# A nanobody against an Mth938-like domain

An aspartate, the lone charge in a short run of otherwise nonpolar loop residues, marks a site on the Mth938-like domain-containing protein from Hyphomicrobiales. Around it lie alanine-rich helices and an arginine-bearing loop. The binder is a nanobody (VHH). All structures and effects described here are computational predictions evaluated at the interface, not measurements.

Target sequence: MSHRGSILALPSGIRAITLDNITDIDAALIDLALAEPAGLDILIIGSGAQLTPISLTHKNKLKAAGVGCETMATGAAVRTYNLLTDEGRRAGALLIAVA

Starting nanobody: EVQLVESGGGLVQPGGSLRLSCAASGGTFDKYTDGWFRQAPGKEREFVAAINQRGRLTAYADSVKGRFTISADNSKNTAYLQMNSLKPEDTAVYYCAKREYGSGPDWGQGTLVTVSS

Predicted complex (target, then binder):
């Protein structure tokens, strides 16, 4: 039951996205996260079944905008995101679906 | 409370240039990230550019890279957006934002940029 697809979770809401591989992240998804009206402290990246890093270009864009970035396998990313939101952090998550 | 005032918007022809300013008052500014965002009629606000404290790292939306330059002058508590080679699709209300880690951003009221012949 892993047909739900990938998601982008932000303080403003959760969005389904058509992204099967972390390597296919486009700048528009990062820019959408950066445009979060209430702000974003950290974006958690769930890169799928295994840790796969995002490009340095995307990391640097987040850092320039004052947003932290942590990449991990999607299962761990979901748990980390939930912990951060339970703590009241302005967290987002970009989660690549796993089969 | 931080107060932000944008200025420098206006009507300009395609290919023209404008420089936006974001003057900040109140609060402490040497630890902020400065950002520029824009919102065209009927569209969501979108990211344009950001600069971390003291200009050590900058980032741009792909649609403006190579044409726009963000800078900051901490002695004046002011961030700037130099916009060159303007296109009609750059027409929007431009907002500056300042944020410190752990806080929500402070927003200005916006300045209108219209790129039209």
């Amino acid at each position: 039951m892993s047909h739900r697809g990938s998601i982008l979770a932000l303080p403003s809401g959760i969005r389904a996205i058509t992204l099967d591989n972390i390597t296919d992240i486009d700048a528009a998804l990062i820019d959408l996260a950066l445009a979060e009206p209430a702000g974003l402290d950290i974006l958690i990246i769930g890169s799928g079944a295994q840790l796969t890093p995002i490009s340095l270009t995307h990391k640097n864009k987040l850092k320039a905008a004052g947003v932290g970035c942590e990449t991990m396998a999607t299962g761990a990313a979901v748990r980390t995101y939930n912990l951060l939101t339970d703590e009241g952090r302005r967290a987002g998550a970009l989660l690549i679906a796993v089969a | 409370e931080v107060q932000l005032v944008e200025s420098g918007g206006g009507l300009v022809q395609p290919g023209g240039s404008l420089r936006l300013s974001c003057a900040a008052s109140g609060g402490t500014f040497d630890k902020y990230t400065d950002g520029w965002f824009r919102q065209a009629p009927g569209k969501e606000r979108e990211f344009v550019a950001a600069i971390n404290q003291r200009g050590r790292l900058t980032a741009y939306a792909d649609s403006v890279k190579g044409r726009f330059t963000i800078s900051a002058d901490n002695s004046k508590n002011t961030a700037y957006l130099q916009m060159n080679s303007l296109k009609p699709e750059d027409t929007a209300v431009y907002y500056c934002a300042k944020r410190e880690y752990g806080s929500g951003p402070d927003w200005g009221q916006g300045t209108l940029v219209t790129v039209s012949s």

Numbering runs sequentially along each chain and follows no antibody scheme. Edits are always to the nanobody, and each variant is compared with the template, the best design up to that point.

## CDR3 and CDR2 against the loops and helix

The first variant, p.Arg99Tyr in CDR3, falls far behind in the prediction. Arg99 forms a salt bridge with the target's Asp41 and hydrogen bonds to the target backbone at Leu40 and Gly66. With tyrosine, no reliable binding position emerges. A neutral ring cannot pair charges with aspartate and probably cannot reproduce the arginine's spread of hydrogen bonds.

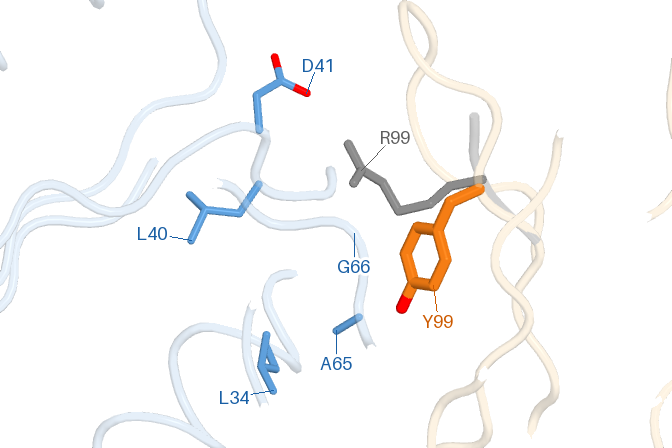
The edit p.Arg99Tyr is laid onto the template's pose near target Leu40, Asp41 and Gly66, with the old side chain gray, the new one orange and target residues blue. Dashes in these pictures mark polar contacts in a single prediction; the text follows the consensus of the predictions, so the two can differ.

With p.Leu57Gln in CDR2, the modelled interface is essentially unchanged, and the template stays. Leucine rests against the target's helical Asn60, Lys63 and Ala64, while glutamine keeps only the latter two. The position seems to accept a flexible polar side chain of similar size.

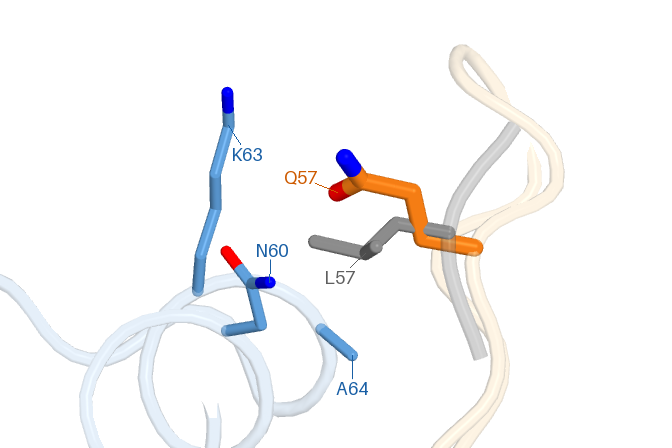
The edit p.Leu57Gln is shown with target Asn60, Lys63 and Ala64.

Back in CDR3, p.Pro105Leu makes the modelled interface deteriorate sharply. Proline lies against the target's Ala38 and Gly39, and the leucine variant cannot be placed with confidence. A compact ring plausibly suits these small residues, and leucine would both add bulk and loosen the backbone.

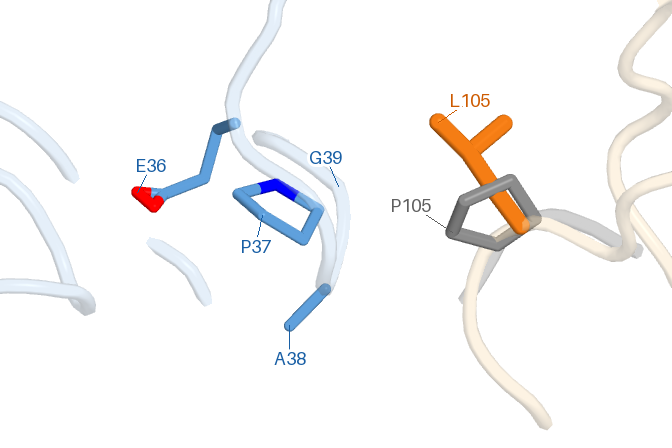
The edit p.Pro105Leu is overlaid on the template's pose beside target Ala38 and Gly39.

The charge reversal p.Arg99Glu comes out far behind in the prediction. The arginine's salt bridge and backbone hydrogen bonds give way to an uncertain complex. Glutamate would face the target's Asp41 with a like charge and has no side-chain donor for backbone carbonyls. Like tyrosine, it lacks the positive charge this spot appears to need.

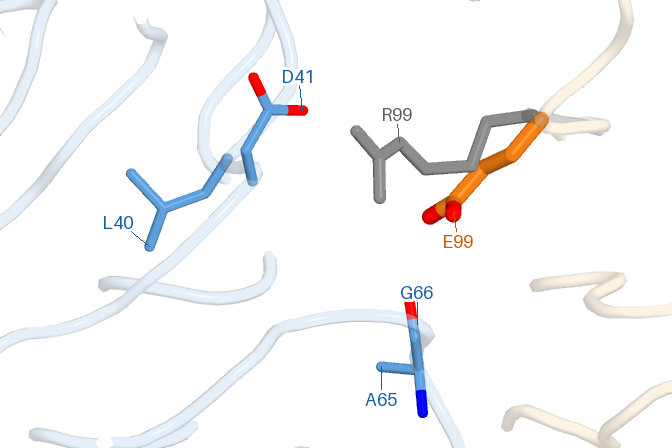
The edit p.Arg99Glu is set on the template's pose near target Leu40, Asp41 and Gly66.

The CDR3 edit p.Ser103Gly leaves the prediction about level and is not adopted. Serine only grazes the target's Arg90, as does glycine, so the hydroxyl apparently contributes little.

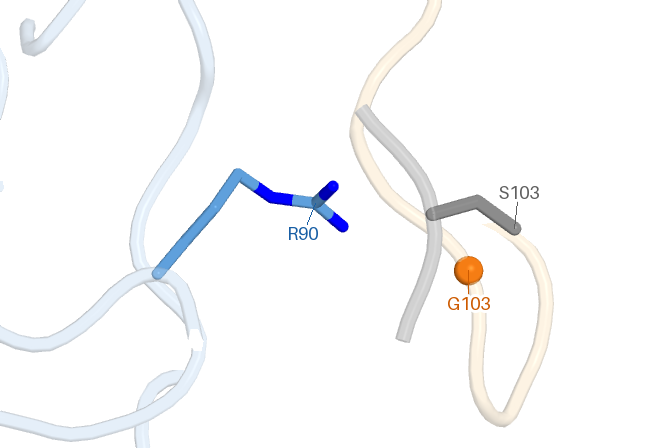
The edit p.Ser103Gly appears next to target Arg90.

Under p.Leu57Tyr, the modelled interface deteriorates severely. Leucine's packing against target Asn60, Lys63 and Ala64 is not replaced by any dependable arrangement. Since glutamine is tolerated here, the likelier difficulty is the size and rigidity of the ring, rather than its polar hydroxyl.

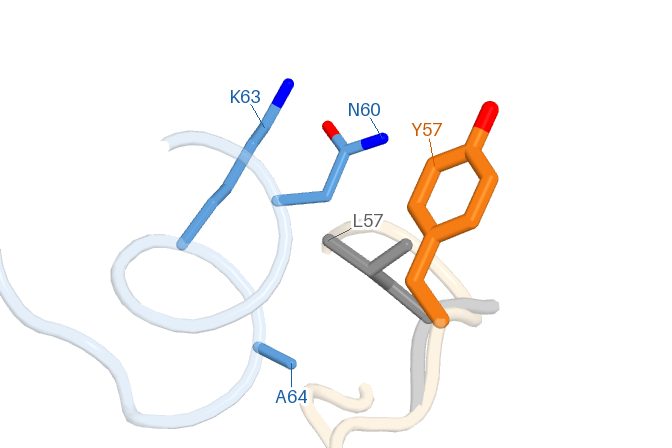
The edit p.Leu57Tyr is superposed on the template's pose by target Asn60, Lys63 and Ala64.

With p.Gly104Pro in CDR3, the modelled interface improves. Glycine merely brushes the target's Ala38 and Arg90, whereas proline packs against Arg90. Its ring offers a small nonpolar surface and may also steady the loop next to the binder's Pro105. This variant becomes the template.

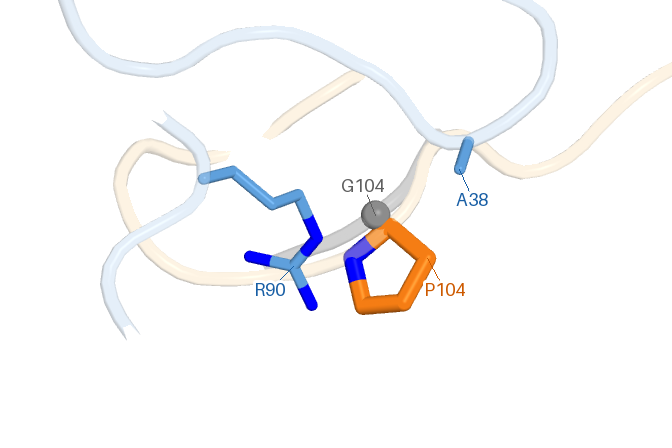
The edit p.Gly104Pro is shown with target Ala38 and Arg90.

## The face over Ala64 and Ala65

The CDR2 variant p.Ala59Val comes out behind in the prediction. Alanine packs against the target's Lys61, and valine keeps that contact while also reaching Ala64. Touching more of the target is not necessarily useful: the branched side chain may crowd a spot where a methyl group already fits.

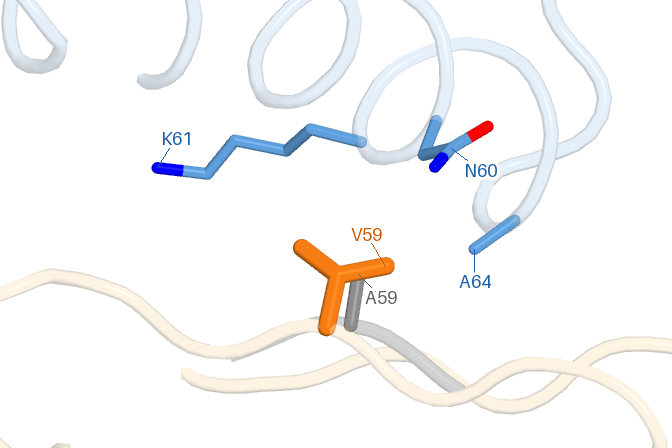
The edit p.Ala59Val is drawn with target Asn60, Lys61 and Ala64.

In CDR1, p.Thr33Lys causes the modelled interface to deteriorate. Threonine sits on the target's Ala65, but lysine shifts to Gly66. Neither target residue has a charge to complement it, so a long, charged side chain is probably a poor trade for a short, branched one.

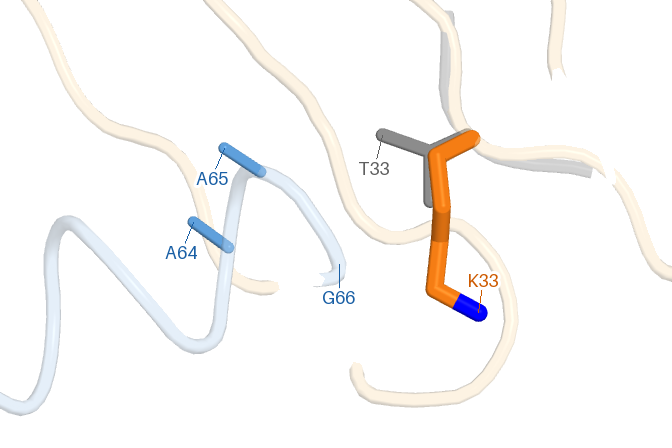
The edit p.Thr33Lys is shown near target Ala64, Ala65 and Gly66.

At the same position, p.Thr33Ile comes out ahead in the prediction. Isoleucine stays on the target's Ala65, keeping threonine's branching while presenting only hydrocarbon to the alanine methyl. The framework also gains packing: binder Phe37 on target Leu34, binder Glu44 on target Leu32, and binder Arg45 on target Ala35. Meanwhile, the binder's Arg99 loses its hydrogen bond to target Gly66.

These distant changes suggest that the whole nanobody settles a little differently, so the benefit may not be purely local. The template now carries p.Thr33Ile + p.Gly104Pro.

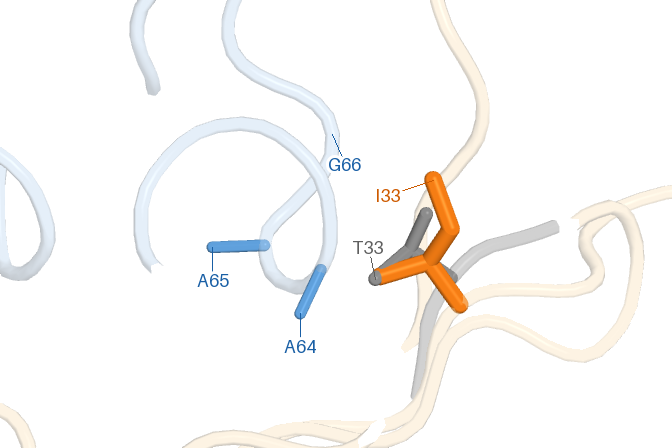
The edit p.Thr33Ile is shown near target Ala64, Ala65 and Gly66.

## The margins of CDR3 and CDR2

The variant p.Ser103Trp lands far behind in the prediction. In the current template, Ser103 hydrogen bonds through its backbone to the target's Arg90. With tryptophan, the complex has no trustworthy geometry. Given that glycine was tolerated earlier, this position seems to need little side chain and to have no room for a large one.

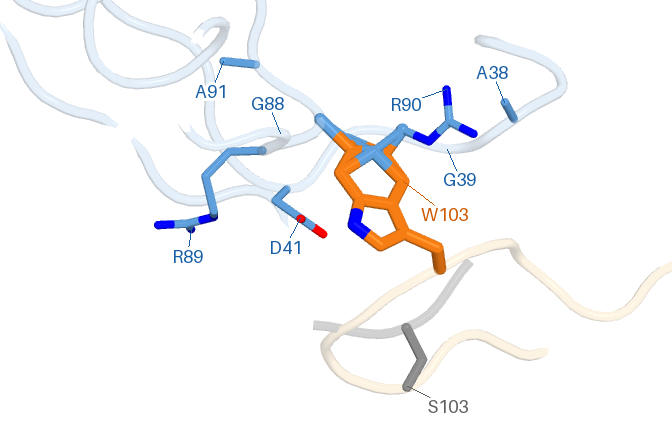
The edit p.Ser103Trp is shown among target Ala38, Gly39, Asp41, Arg89 and Arg90.

With p.Ile51Glu in CDR2, the modelled interface deteriorates. Both residues make only glancing contact with the target's Ala64, so the contacts do not explain the result. This position commonly points into a nanobody's core, where a charge could disturb the loop's support.

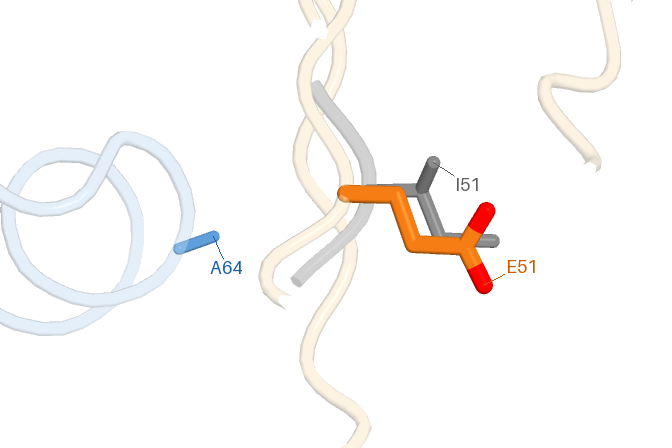
The edit p.Ile51Glu appears beside target Ala64.

Nearby, p.Thr58Leu sets the modelled interface back a long way. Threonine scarcely meets the target's Ala64, yet the leucine variant finds no convincing placement. So light a contact cannot account for the loss, which might instead reflect a change in CDR2's shape.

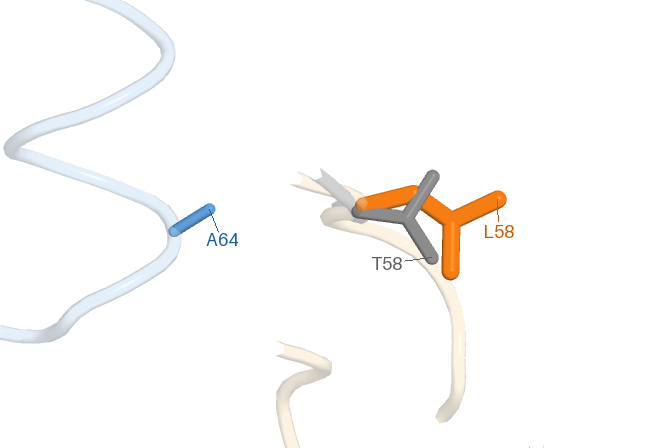
The edit p.Thr58Leu is laid onto the template's pose near target Ala64.

## CDR3 between Asp41 and the arginines

Made on the current template, p.Arg99Glu again comes out far behind in the prediction. Arg99 still pairs with the target's Asp41 and bonds to its Leu40 backbone, but now also lies close to the like-charged target Arg90. Glutamate might relieve that repulsion, yet it yields no credible complex. Complementing Asp41 appears to matter more.

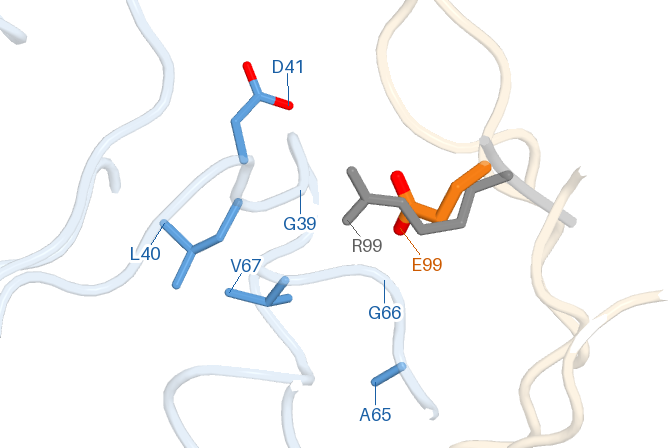
The edit p.Arg99Glu is overlaid on the template's pose near target Gly39, Leu40 and Asp41.

The modelled interface deteriorates greatly with p.Pro104Phe. Phenylalanine packs on the target's Arg90, as proline does, but the framework's packing against target Leu32 and Leu34 disappears, along with that of binder Arg45 on target Ala35. The larger ring, or the loss of proline's backbone restraint, may shift the nanobody. Contact with Arg90 alone is evidently not enough.

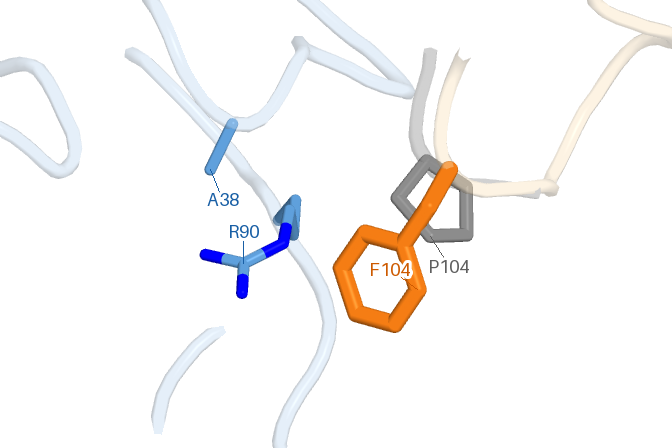
The edit p.Pro104Phe is drawn with target Ala38 and Arg90.

With p.Gly102Asn in CDR3, the modelled interface improves. Glycine hydrogen bonds through its backbone to the target's Arg90. Asparagine preserves that bond and adds one to target Arg89, and the close approach of binder Arg99 to target Arg90 is gone. A small neutral amide plausibly suits this loop because it can hydrogen bond without adding positive charge. The edit is kept.

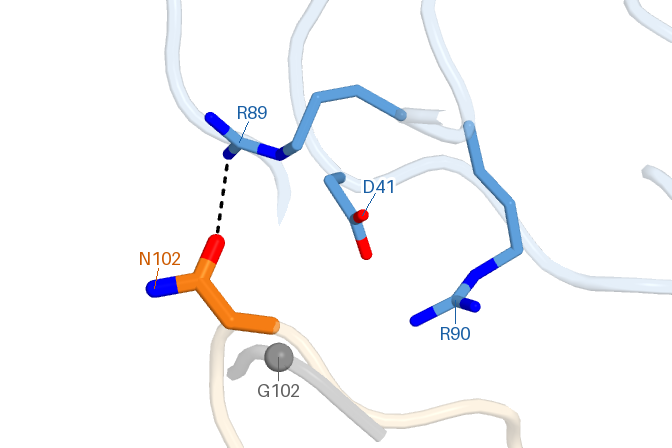
The edit p.Gly102Asn is shown with target Asp41, Arg89 and Arg90.

## The interface as a whole

The best design overall is p.Thr33Ile + p.Gly102Asn + p.Gly104Pro. It comes out far ahead of the starting nanobody in the prediction, although its modelled interface carries only moderate confidence.

Final nanobody: EVQLVESGGGLVQPGGSLRLSCAASGGTFDKYIDGWFRQAPGKEREFVAAINQRGRLTAYADSVKGRFTISADNSKNTAYLQMNSLKPEDTAVYYCAKREYNSPPDWGQGTLVTVSS

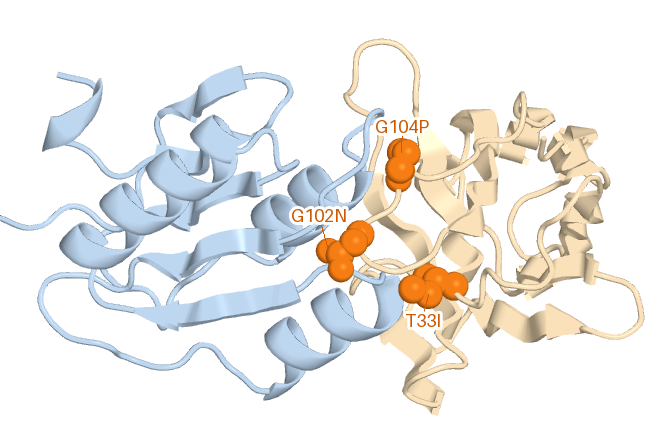
The final complex shows the target in pale blue and the binder in pale orange, with side chains that differ from the start as orange spheres.

At the target's loops, the predictions favor arginine at binder position 99, paired with target Asp41 and bonded to the Leu40 backbone. Around it, CDR3 does best with compact residues: Asn102 hydrogen bonding to target Arg89 and Arg90, a small residue at 103, Pro104 against target Arg90, and Pro105 over target Ala38 and Gly39.

Along the helix, the predictions favor modest, largely nonpolar side chains. Binder Ile33 covers target Ala65, binder Ala59 meets target Lys61, and either leucine or glutamine at 57 lies against target Lys63 and Ala64.

The framework supplies the rest of the modelled interface. Its Phe37, Arg45 and Phe47 pack along the target helix bearing Asp31, Leu34 and Ala35, its Glu44 forms a salt bridge with target Arg15, and its Trp107 meets target Pro37. No variant edits these positions, so their preferences remain open.

The predictions argue against giving up the positive charge at 99, placing large aromatic rings at 57, 103 or 104, enlarging 59 or 105, and introducing lysine at 33 or glutamate at 51. They also favor keeping Thr58, despite its light contact. This target is expected to prefer a close, compact fit around a well-placed arginine.